Biochemist: The target is a bacterial ABM domain-containing protein, with this sequence: MIVRLWHGKTSTENAEAYMNYIMQTGVKDYRATPGNLNAQVWQKQEGDITHIWTVSWWVNIESIRAFAGKDYEKAKYYKEDKKYLLELEPTVQHYECFGEIR

The starting design is a 94-residue minibinder: SLSEEEEYLKSMRKSLKRLTESEDSKKAILAVFEAGLLTFFQRFVEPQGKPTKKQIELLEKAVKEVEEDIKKIKGNGYEELFEEMKEILKRFLQ

Structure prediction before any mutation:
């Protein structure tokens, strides 16, 4: 089982609007992709900056490639991400994951 | 309006069709197809223990539609690929 972890930062003022946006774009597309086991959004407010992570669980790398393309370590961005994100991180992290997710 | 199951299977078909463009597409198609069935079963079937008649019909239809997409692409070895896909589905339906 593979975890794909994306990180971004917004202003705290924009965090709610951005959460709604990613639930309808990236998270929706994760959940629609064959081999996606689950997807969650984690956030942490640090004053005027809010950190956001999308965390997704996958059966295998081939399923991640079905979502992200051949170069799956590159971050996938949607049309309005630039409106909210303070920076666009170019890559995402992948981890082998052991144990059950319920 | 499509059901959640139908939308998932439509997305799987789209993903599999795109993989036919890669150089080692057969292995990738089988891996994604099996992973897609695993997650379909975990998400939609395991809550009630067995696939419903409707779910079986949707799965069989989805496999037939993928065969149609694969056939439109050139030539050799896709019949074997499709037979392997049918065997994978058969194992899930046992």
């Amino acid at each position: 089982m593979i975890v794909r972890l994306w990180h971004g930062k917004t202003s705290t003022e924009n965090a709610e609007a951005y959460m709604n946006y990613i639930m309808q774009t990236g998270v929706k597309d994760y959940r629609a992709t064959p081999g996606n086991l689950n997807a969650q959004v984690w956030q942490k407010q640090e004053g005027d900056i809010t950190h956001i992570w999308t965390v997704s669980w996958w059966v295998n790398i081939e399923s991640i490639r079905a979502f992200a393309g051949k170069d799956y370590e590159k971050a996938k961005y949607y049309k309005e991400d630039k409106k909210y994100l303070l920076e666009l991180e170019p890559t995402v992290q992948h981890y082998e994951c052991f144990g059950e997710i319920r | 309006s499509l059901s959640e199951e139908e939308e998932y299977l439509k997305s799987m078909r789209k993903s599999l069709k795109r993989l036919t463009e890669s150089e080692d597409s057969k292995k990738a198609i089988l891996a994604v197809f099996e992973a897609g069935l695993l997650t379909f079963f975990q998400r939609f079937v395991e809550p009630q223990g067995k696939p419903t008649k409707k779910q079986i019909e949707l799965l069989e239809k989805a496999v037939k539609e993928v065969e149609e997409d694969i056939k439109k692409i050139k030539g050799n070895g896709y019949e074997e690929l499709f037979e392997e896909m049918k065997e994978i589905l058969k194992r899930f339906l046992q």

What site does it sit on?

Structural biologist: A patch of helices and loops. The target's loops present Pro34, Gly35, Val59 and Asn60, and its helices add Arg31, Ala32, Glu62 and Ala66. The binder lays its first two helices across this mix of small nonpolar side chains, exposed backbone and charges. All the structures and binding effects here are computed rather than measured.

Biochemist: How does R43V affect the binder's recognition of the target?

Structural biologist: Predicted recognition suffers. Arg43, on binder helix 2, hydrogen-bonds to the backbone of target Arg31, although their positive charges lie close. Valine removes that repulsion, but its side chain cannot make the bond, which may matter more. The mutant has no reliable pose, and the starting design remains the current lead.

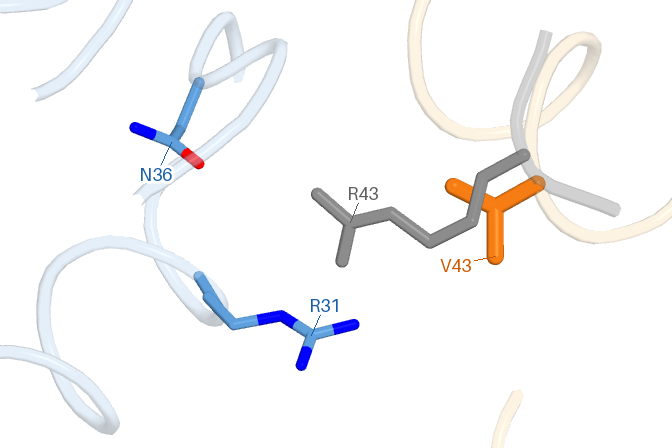
R43V, with the old side chain in gray, the new one in orange, and target Arg31 and Asn36 in blue. Dashes in these pictures mark polar contacts in a single prediction; some don't hold up in repeat predictions, and the text doesn't count them.

Biochemist: Does A35V strengthen, weaken or preserve binding?

Structural biologist: It weakens binding, by this prediction. Binder Ala35, also on helix 2, rests against target Val59, and with valine the binder's placement becomes uncertain. Valine branches right beside the backbone, which may be awkward here. Alanine stays.

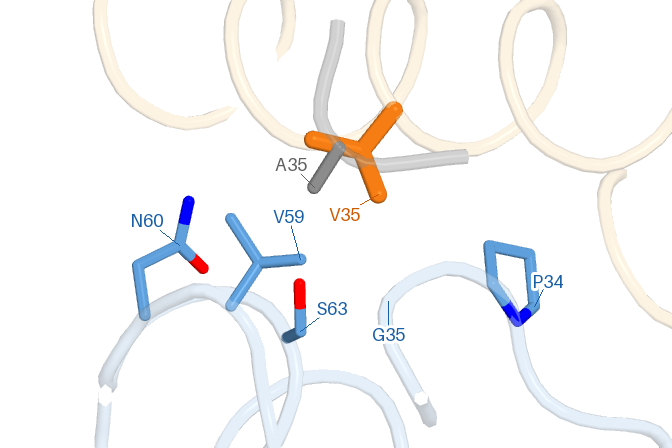
A35V beside target Pro34, Gly35 and Val59.

Biochemist: What happens to binding with M12I/S15L/R18V/V32F?

Structural biologist: Predicted binding decreases. Binder Met12, Ser15 and Val32 surround target Pro34, while binder Arg18 hydrogen-bonds to the backbone of target Ala66. Leucine and phenylalanine could crowd the proline, and valine cannot replace that bond. No dependable pose emerges, and no single swap can be blamed.

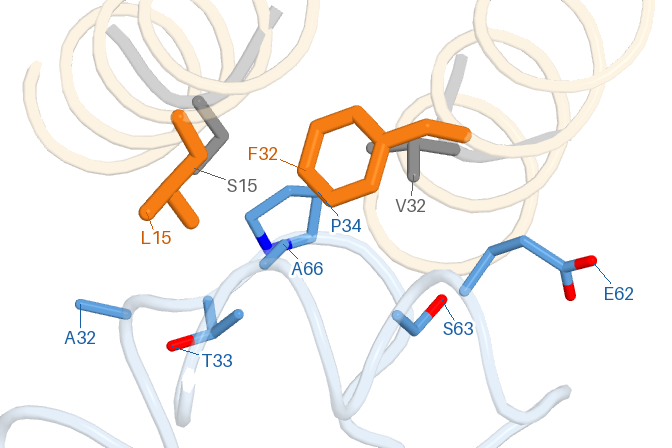
V32F and S15L laid onto the earlier pose, near target Pro34, Glu62 and Ala66.

Biochemist: What does S22A do to recognition?

Structural biologist: Predicted recognition improves, and this mutant becomes the current lead. Neither residue at this helix 1 position contacts the target steadily, and binder Tyr8 and Arg18 actually lose their hydrogen bonds to the backbone of target Gly35 and Ala66. The contacts don't explain the gain, though alanine may steady the helix.

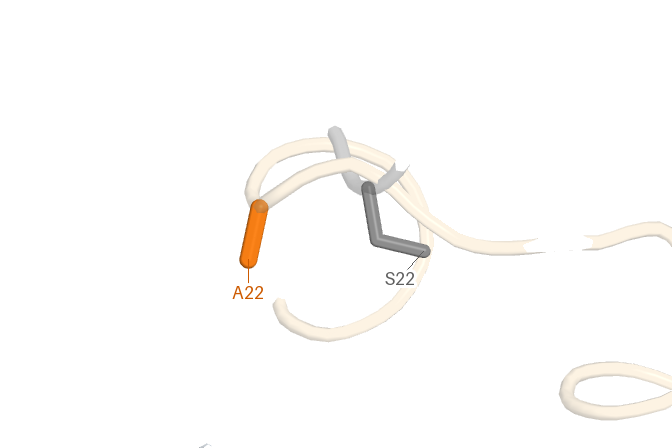
S22A, with no target residue close enough to be drawn.

Biochemist: What is your estimate for Y8R/M12R/A28V/A35L?

Structural biologist: Much weaker binding is predicted, with no settled pose. Binder Tyr8 brushes the target stretch around Pro34, and binder Met12 lies against that proline. Two arginines would put charge on this nonpolar spot, near target Arg31. The other swaps add bulk beside target Glu62 and Val59, so crowding could also contribute.

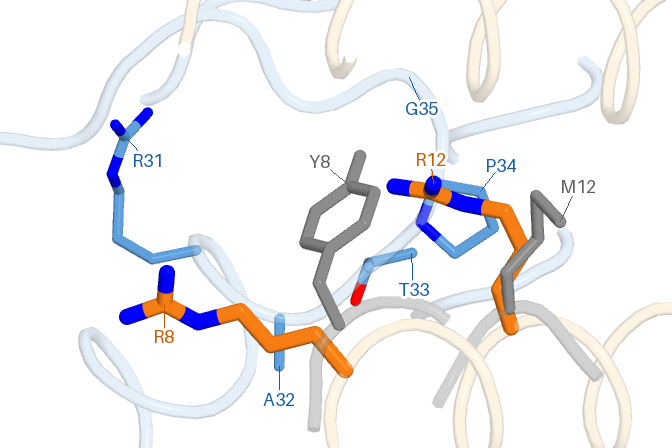
Y8R and M12R laid onto the earlier pose, near target Arg31, Ala32 and Pro34.

Biochemist: Suppose Y8Q/S15A/A35G goes in. What happens to binding?

Structural biologist: It is predicted to fall sharply, and the binder's position becomes unclear. All three side chains shrink. Binder Ser15 loses its hydroxyl beside target Pro34, binder Ala35 loses the methyl that meets target Val59, and binder Tyr8 loses its ring. Thinner packing and a glycine-loosened helix are both plausible causes.

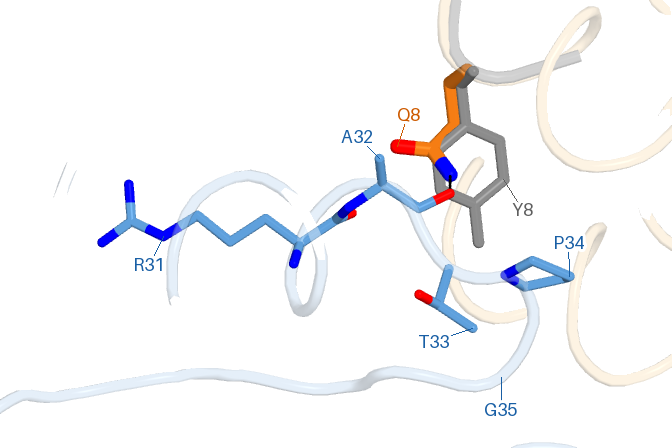
Y8Q beside the target stretch from Arg31 to Gly35.

Biochemist: How does recognition respond to V32I?

Structural biologist: It suffers badly in the prediction. In the current lead, binder Val32 on helix 2 leans on target Glu62. Isoleucine adds just one carbon, yet no convincing pose remains. That suggests little spare room with the helices seated this way, and valine is retained.

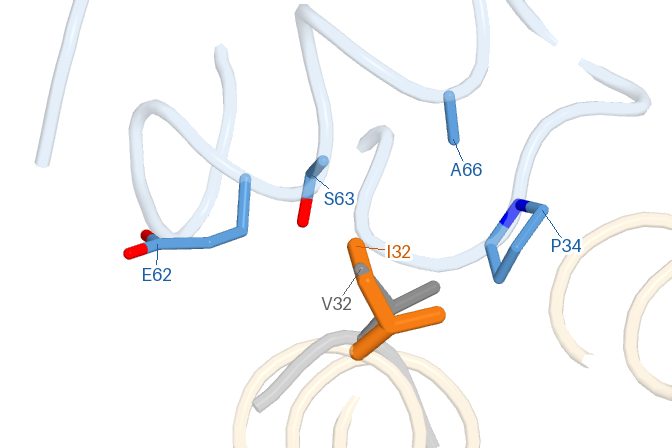
V32I among target Pro34, Glu62, Ser63 and Ala66.

Biochemist: Would A31E strengthen binding, weaken it or preserve it?

Structural biologist: Weaken it, by the computed estimate. Binder Ala31 on helix 2 touches target Glu62. Glutamate keeps that contact but brings two negative charges together, so repulsion is the likely cost in this pose. The current lead stands.

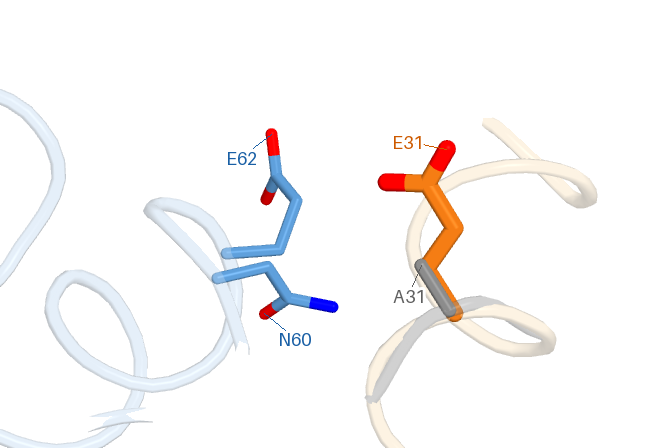
A31E beside target Asn60 and Glu62.

Biochemist: What becomes of binding with A31K/V32T/T39I/R43V?

Structural biologist: Predicted binding drops steeply, leaving no trustworthy pose. Lysine might complement target Glu62, but threonine makes the neighbouring contact more polar. The mutant also removes the side chains of binder Thr39 and Arg43, residues that hydrogen-bond to the backbone of target Gly35 and Arg31. R43V is unfavorable alone, but the others' shares are unknown.

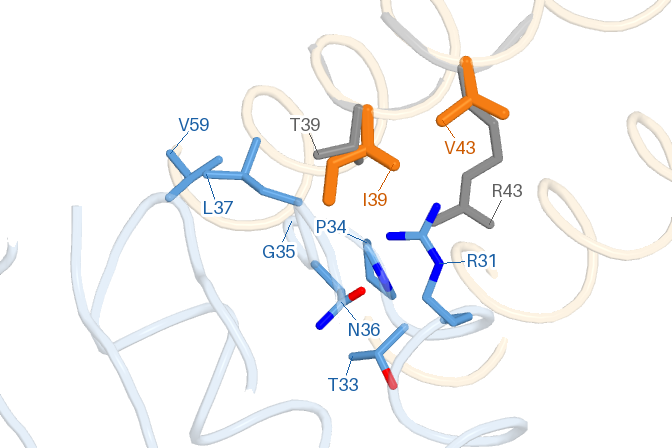
T39I and R43V laid onto the earlier pose, near target Arg31, Gly35 and Leu37.

Biochemist: What effect does Y8K/A31N/G36H have on recognition?

Structural biologist: Modelled recognition suffers greatly, and the binder cannot be placed with confidence. Binder Gly36 on helix 2 just grazes target Pro34 and Gly35, where a histidine ring may not fit. The other swaps put a positive charge near target Arg31 and a polar amide against target Glu62, so the cause is unresolved.

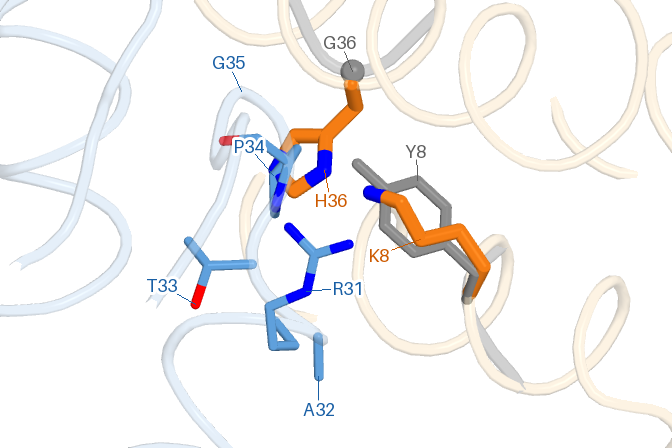
Y8K and G36H laid onto the earlier pose, near target Arg31, Pro34 and Gly35.

Biochemist: Which way does E23T move binding?

Structural biologist: It weakens it greatly, by this prediction. Binder Glu23 sits in the loop after helix 1 without a steady target partner, yet the threonine mutant has no reliable pose. The contacts offer no explanation, and the swap is left out.

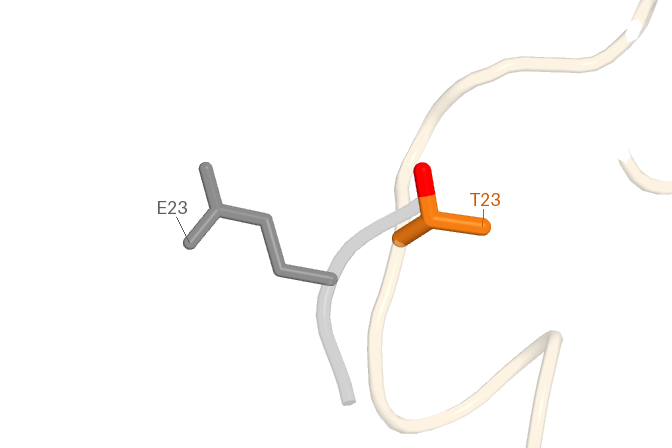
E23T, with no target residue near enough to be drawn.

Biochemist: And if E5D/S11H/L38I is introduced?

Structural biologist: Predicted binding increases, and all three swaps join S22A in the current lead. On helix 1, binder Ser11 hydrogen-bonds to the backbone of target Ala32, whereas histidine packs against that alanine, perhaps covering it better. Binder Ile38 meets target Val59 just as leucine does, and binder position 5 has no steady contact either way. The credit can't be divided.

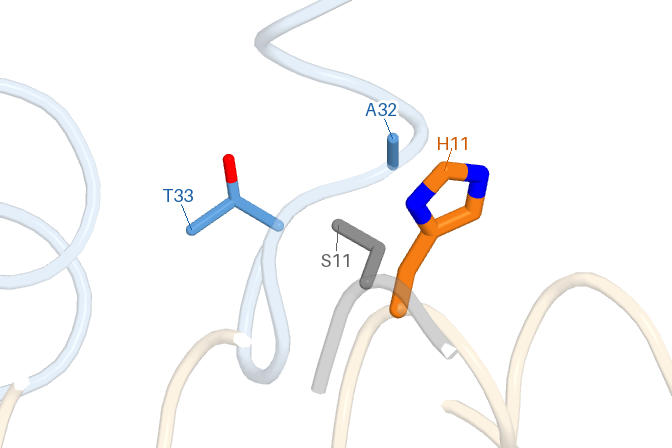
S11H beside target Ala32 and Thr33.

Biochemist: How well does H11S/A22S/A35G/T39I recognise the target?

Structural biologist: Far less well than the current lead, according to the prediction, and without a clear pose. It reverses two adopted swaps and strips away the methyl facing target Val59. It also replaces binder Thr39, which hydrogen-bonds to the backbone of target Gly35. Lost contacts and less stable helices could both contribute.

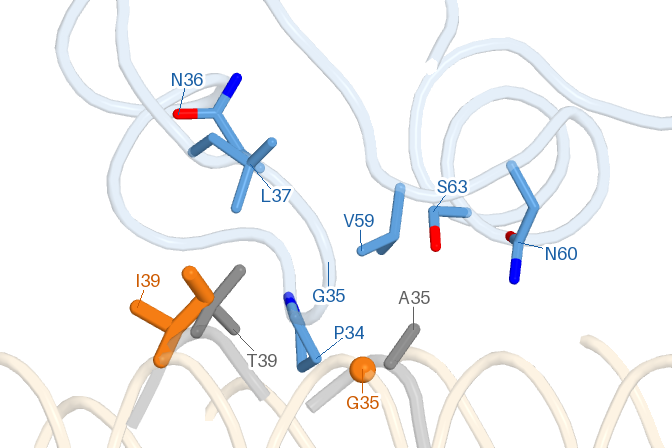
T39I and A35G near target Gly35, Asn36, Leu37 and Val59.

Biochemist: Does S25D/A31E/V32I/A35Y strengthen, weaken or preserve binding?

Structural biologist: It strengthens predicted binding and becomes the current lead. The pose shifts. Binder Glu31 hydrogen-bonds to target Asn60, where alanine lay against target Glu62. Binder Ile32 adds target Ser63 to valine's contacts with Pro34 and Glu62, and binder Tyr35 covers target Gly35 as well as Val59. Asp25, in the binder loop, has no steady partner.

Elsewhere, binder Glu7 gains a salt bridge to target Lys28, and binder Tyr8 and Ser15 settle against target Ala32 and Ala66, respectively. Binder Ile38 lets go of target Val59, and binder Thr39 of target Gly35. Since A31E and V32I each hurt alone on an earlier lead, I infer that the new seating accommodates them.

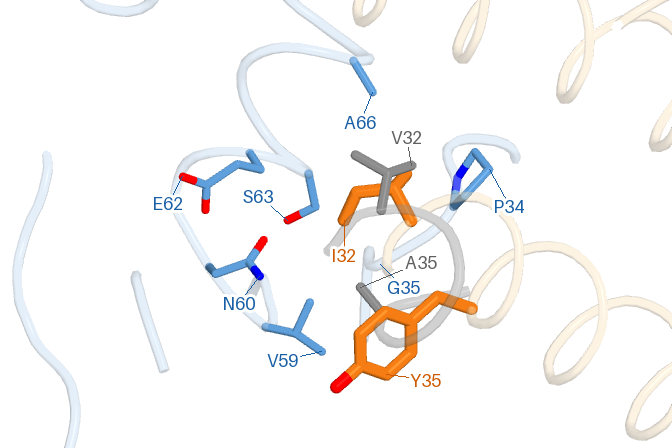
V32I and A35Y near target Pro34, Gly35, Val59, Glu62 and Ser63.

Biochemist: What happens to binding with S15L/R18F/E31K?

Structural biologist: A large decrease is predicted, with no dependable pose. Binder Ser15 now fits between target Pro34 and Ala66, where leucine may be too big. Phenylalanine cannot reproduce binder Arg18's hydrogen bond to the backbone of target Ala66, and lysine reverses the charge facing target Asn60. None is kept.

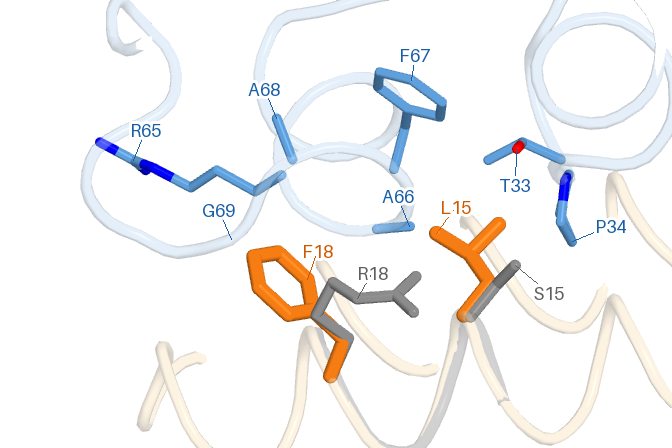
R18F and S15L laid onto the earlier pose, near target Pro34, Ala66 and Gly69.

Biochemist: How does E7D/Y8M/L19W affect recognition?

Structural biologist: Predicted recognition suffers heavily, and the placement is uncertain. All three lie on binder helix 1. Aspartate may be too short for the salt bridge to target Lys28, and methionine removes the aromatic residue on target Ala32. Tryptophan could overfill the space binder Leu19 occupies against target Glu62 and Ala66.

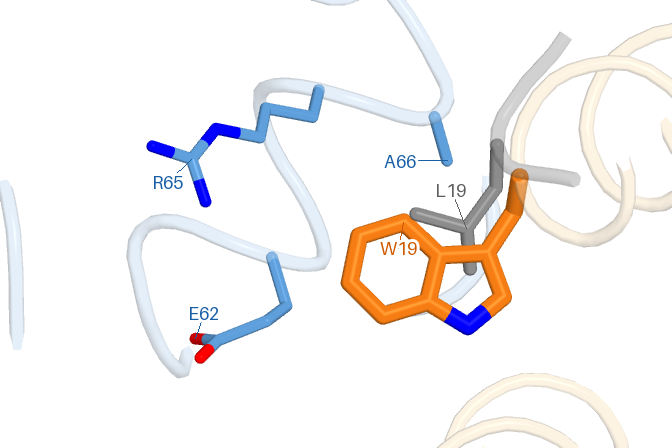
L19W beside target Glu62, Arg65 and Ala66.

Biochemist: What is your estimate for E23T/K27D/Q42E/E46L?

Structural biologist: Stronger binding is predicted, making this the current lead. Before the swap, binder Glu23 forms a salt bridge with target Arg65 but also lies near the negative target Glu62. Threonine gives up both interactions and only skims Glu62. The three helix 2 positions have no steady target contact before or after. E23T alone is very unfavorable on an earlier lead, so the shifted pose or its companions probably matter, but the contacts don't settle it.

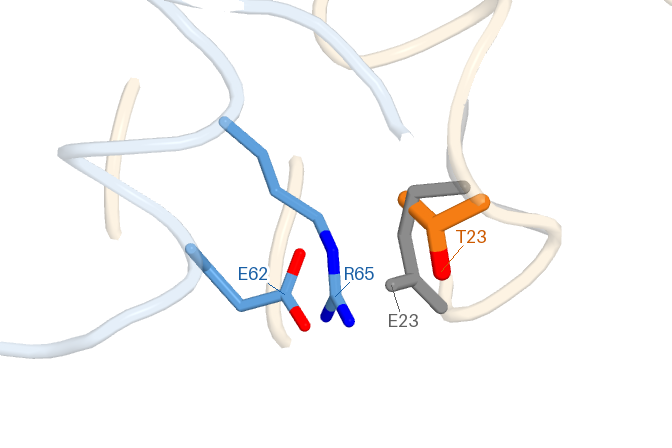
E23T beside target Glu62 and Arg65.

Biochemist: If L19Y/A22L/E31H goes in, what does binding do?

Structural biologist: It is expected to decrease sharply, with no well-defined pose. Binder Ala22 now nestles against target Arg65 and Lys70, and binder Leu19 against target Glu62 and Ala66. Enlarging both could push helix 1 away, while histidine may not keep the hydrogen bond to target Asn60.

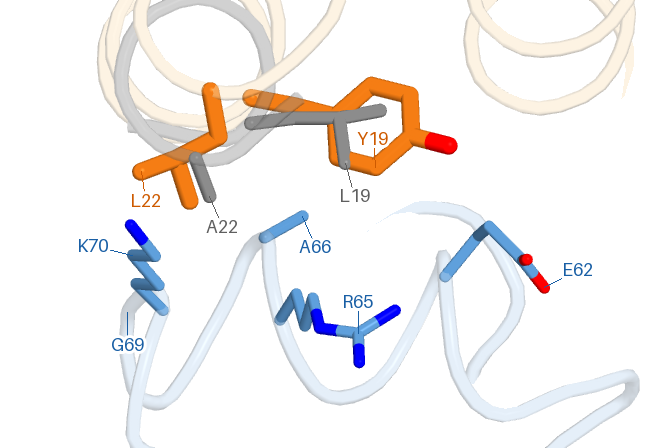
L19Y and A22L near target Glu62, Arg65, Ala66 and Lys70.

Biochemist: What does H11F/M12L/R18K/R43E do to recognition?

Structural biologist: Predicted recognition suffers greatly. Binder Phe11 extends the contact from target Ala32 to Asp29 and Thr33, and binder Leu12 still meets target Pro34. But binder Lys18 hydrogen-bonds only to the backbone of target Phe67, whereas arginine also reaches that of Ala66. Binder Glu43 loses the bond to target Arg31 and finds no steady partner, despite its opposite charge. Binder Tyr8 and Ser15 also slip off target Ala32 and Ala66. The lost backbone bonds are plausible causes, though not isolated here.

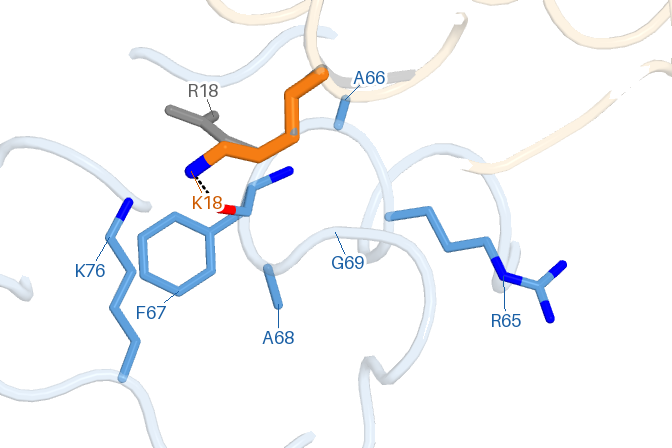
R18K near target Ala66, Phe67, Gly69 and Lys76.

Biochemist: Which design comes out best overall?

Structural biologist: The one carrying E5D/S11H/S22A/E23T/S25D/K27D/A31E/V32I/A35Y/L38I/Q42E/E46L. Its interface is modelled confidently, and it is predicted to bind far better than the starting design. Its sequence is: SLSEDEEYLKHMRKSLKRLTEATDDKDAILEIFEYGLITFFERFVLPQGKPTKKQIELLEKAVKEVEEDIKKIKGNGYEELFEEMKEILKRFLQ

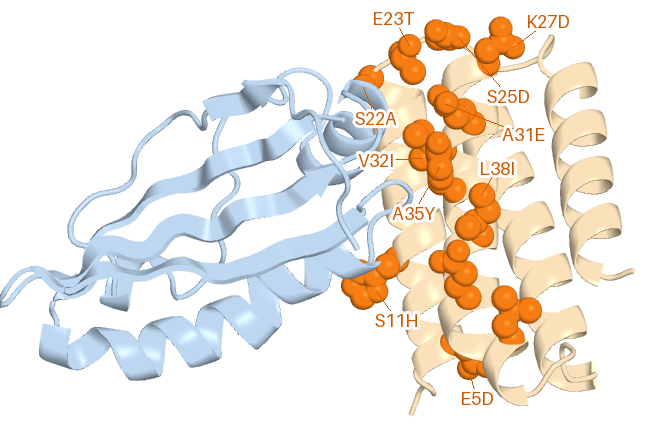
The final complex, with the target pale blue, the binder pale orange and side chains that differ from the start as orange spheres.

Biochemist: So what does this target want from a binder?

Structural biologist: The predictions favor close packing around target Ala32 and Pro34, flanked by hydrogen bonds to exposed backbone. The ring-bearing binder residues Tyr8 and His11 cover the alanine, while binder Met12, small Ser15 and Ile32 enclose the proline. Arginine, a long hydrogen-bond donor, is favored at binder positions 18 and 43 despite nearby positive charges. The first reaches the backbone of target Ala66 and Phe67, and the second that of target Arg31.

In the final pose, binder Tyr35 spreads over target Gly35 and Val59, and binder Glu31 offers a polar partner to target Asn60, though these two are supported only as part of a set with binder Asp25 and Ile32. Modest nonpolar side chains, binder Leu19, Ala22 and Ala28, suit the target helix from Glu62 to Ala66.

The predictions disfavor replacing either arginine, adding bulk at binder positions 15, 19, 22 or 36, and putting glycine or valine at binder position 35, although most of that evidence comes from combined swaps. They also disfavor pressing an acid against target Glu62, so each side chain needs judging by the neighbours its pose gives it.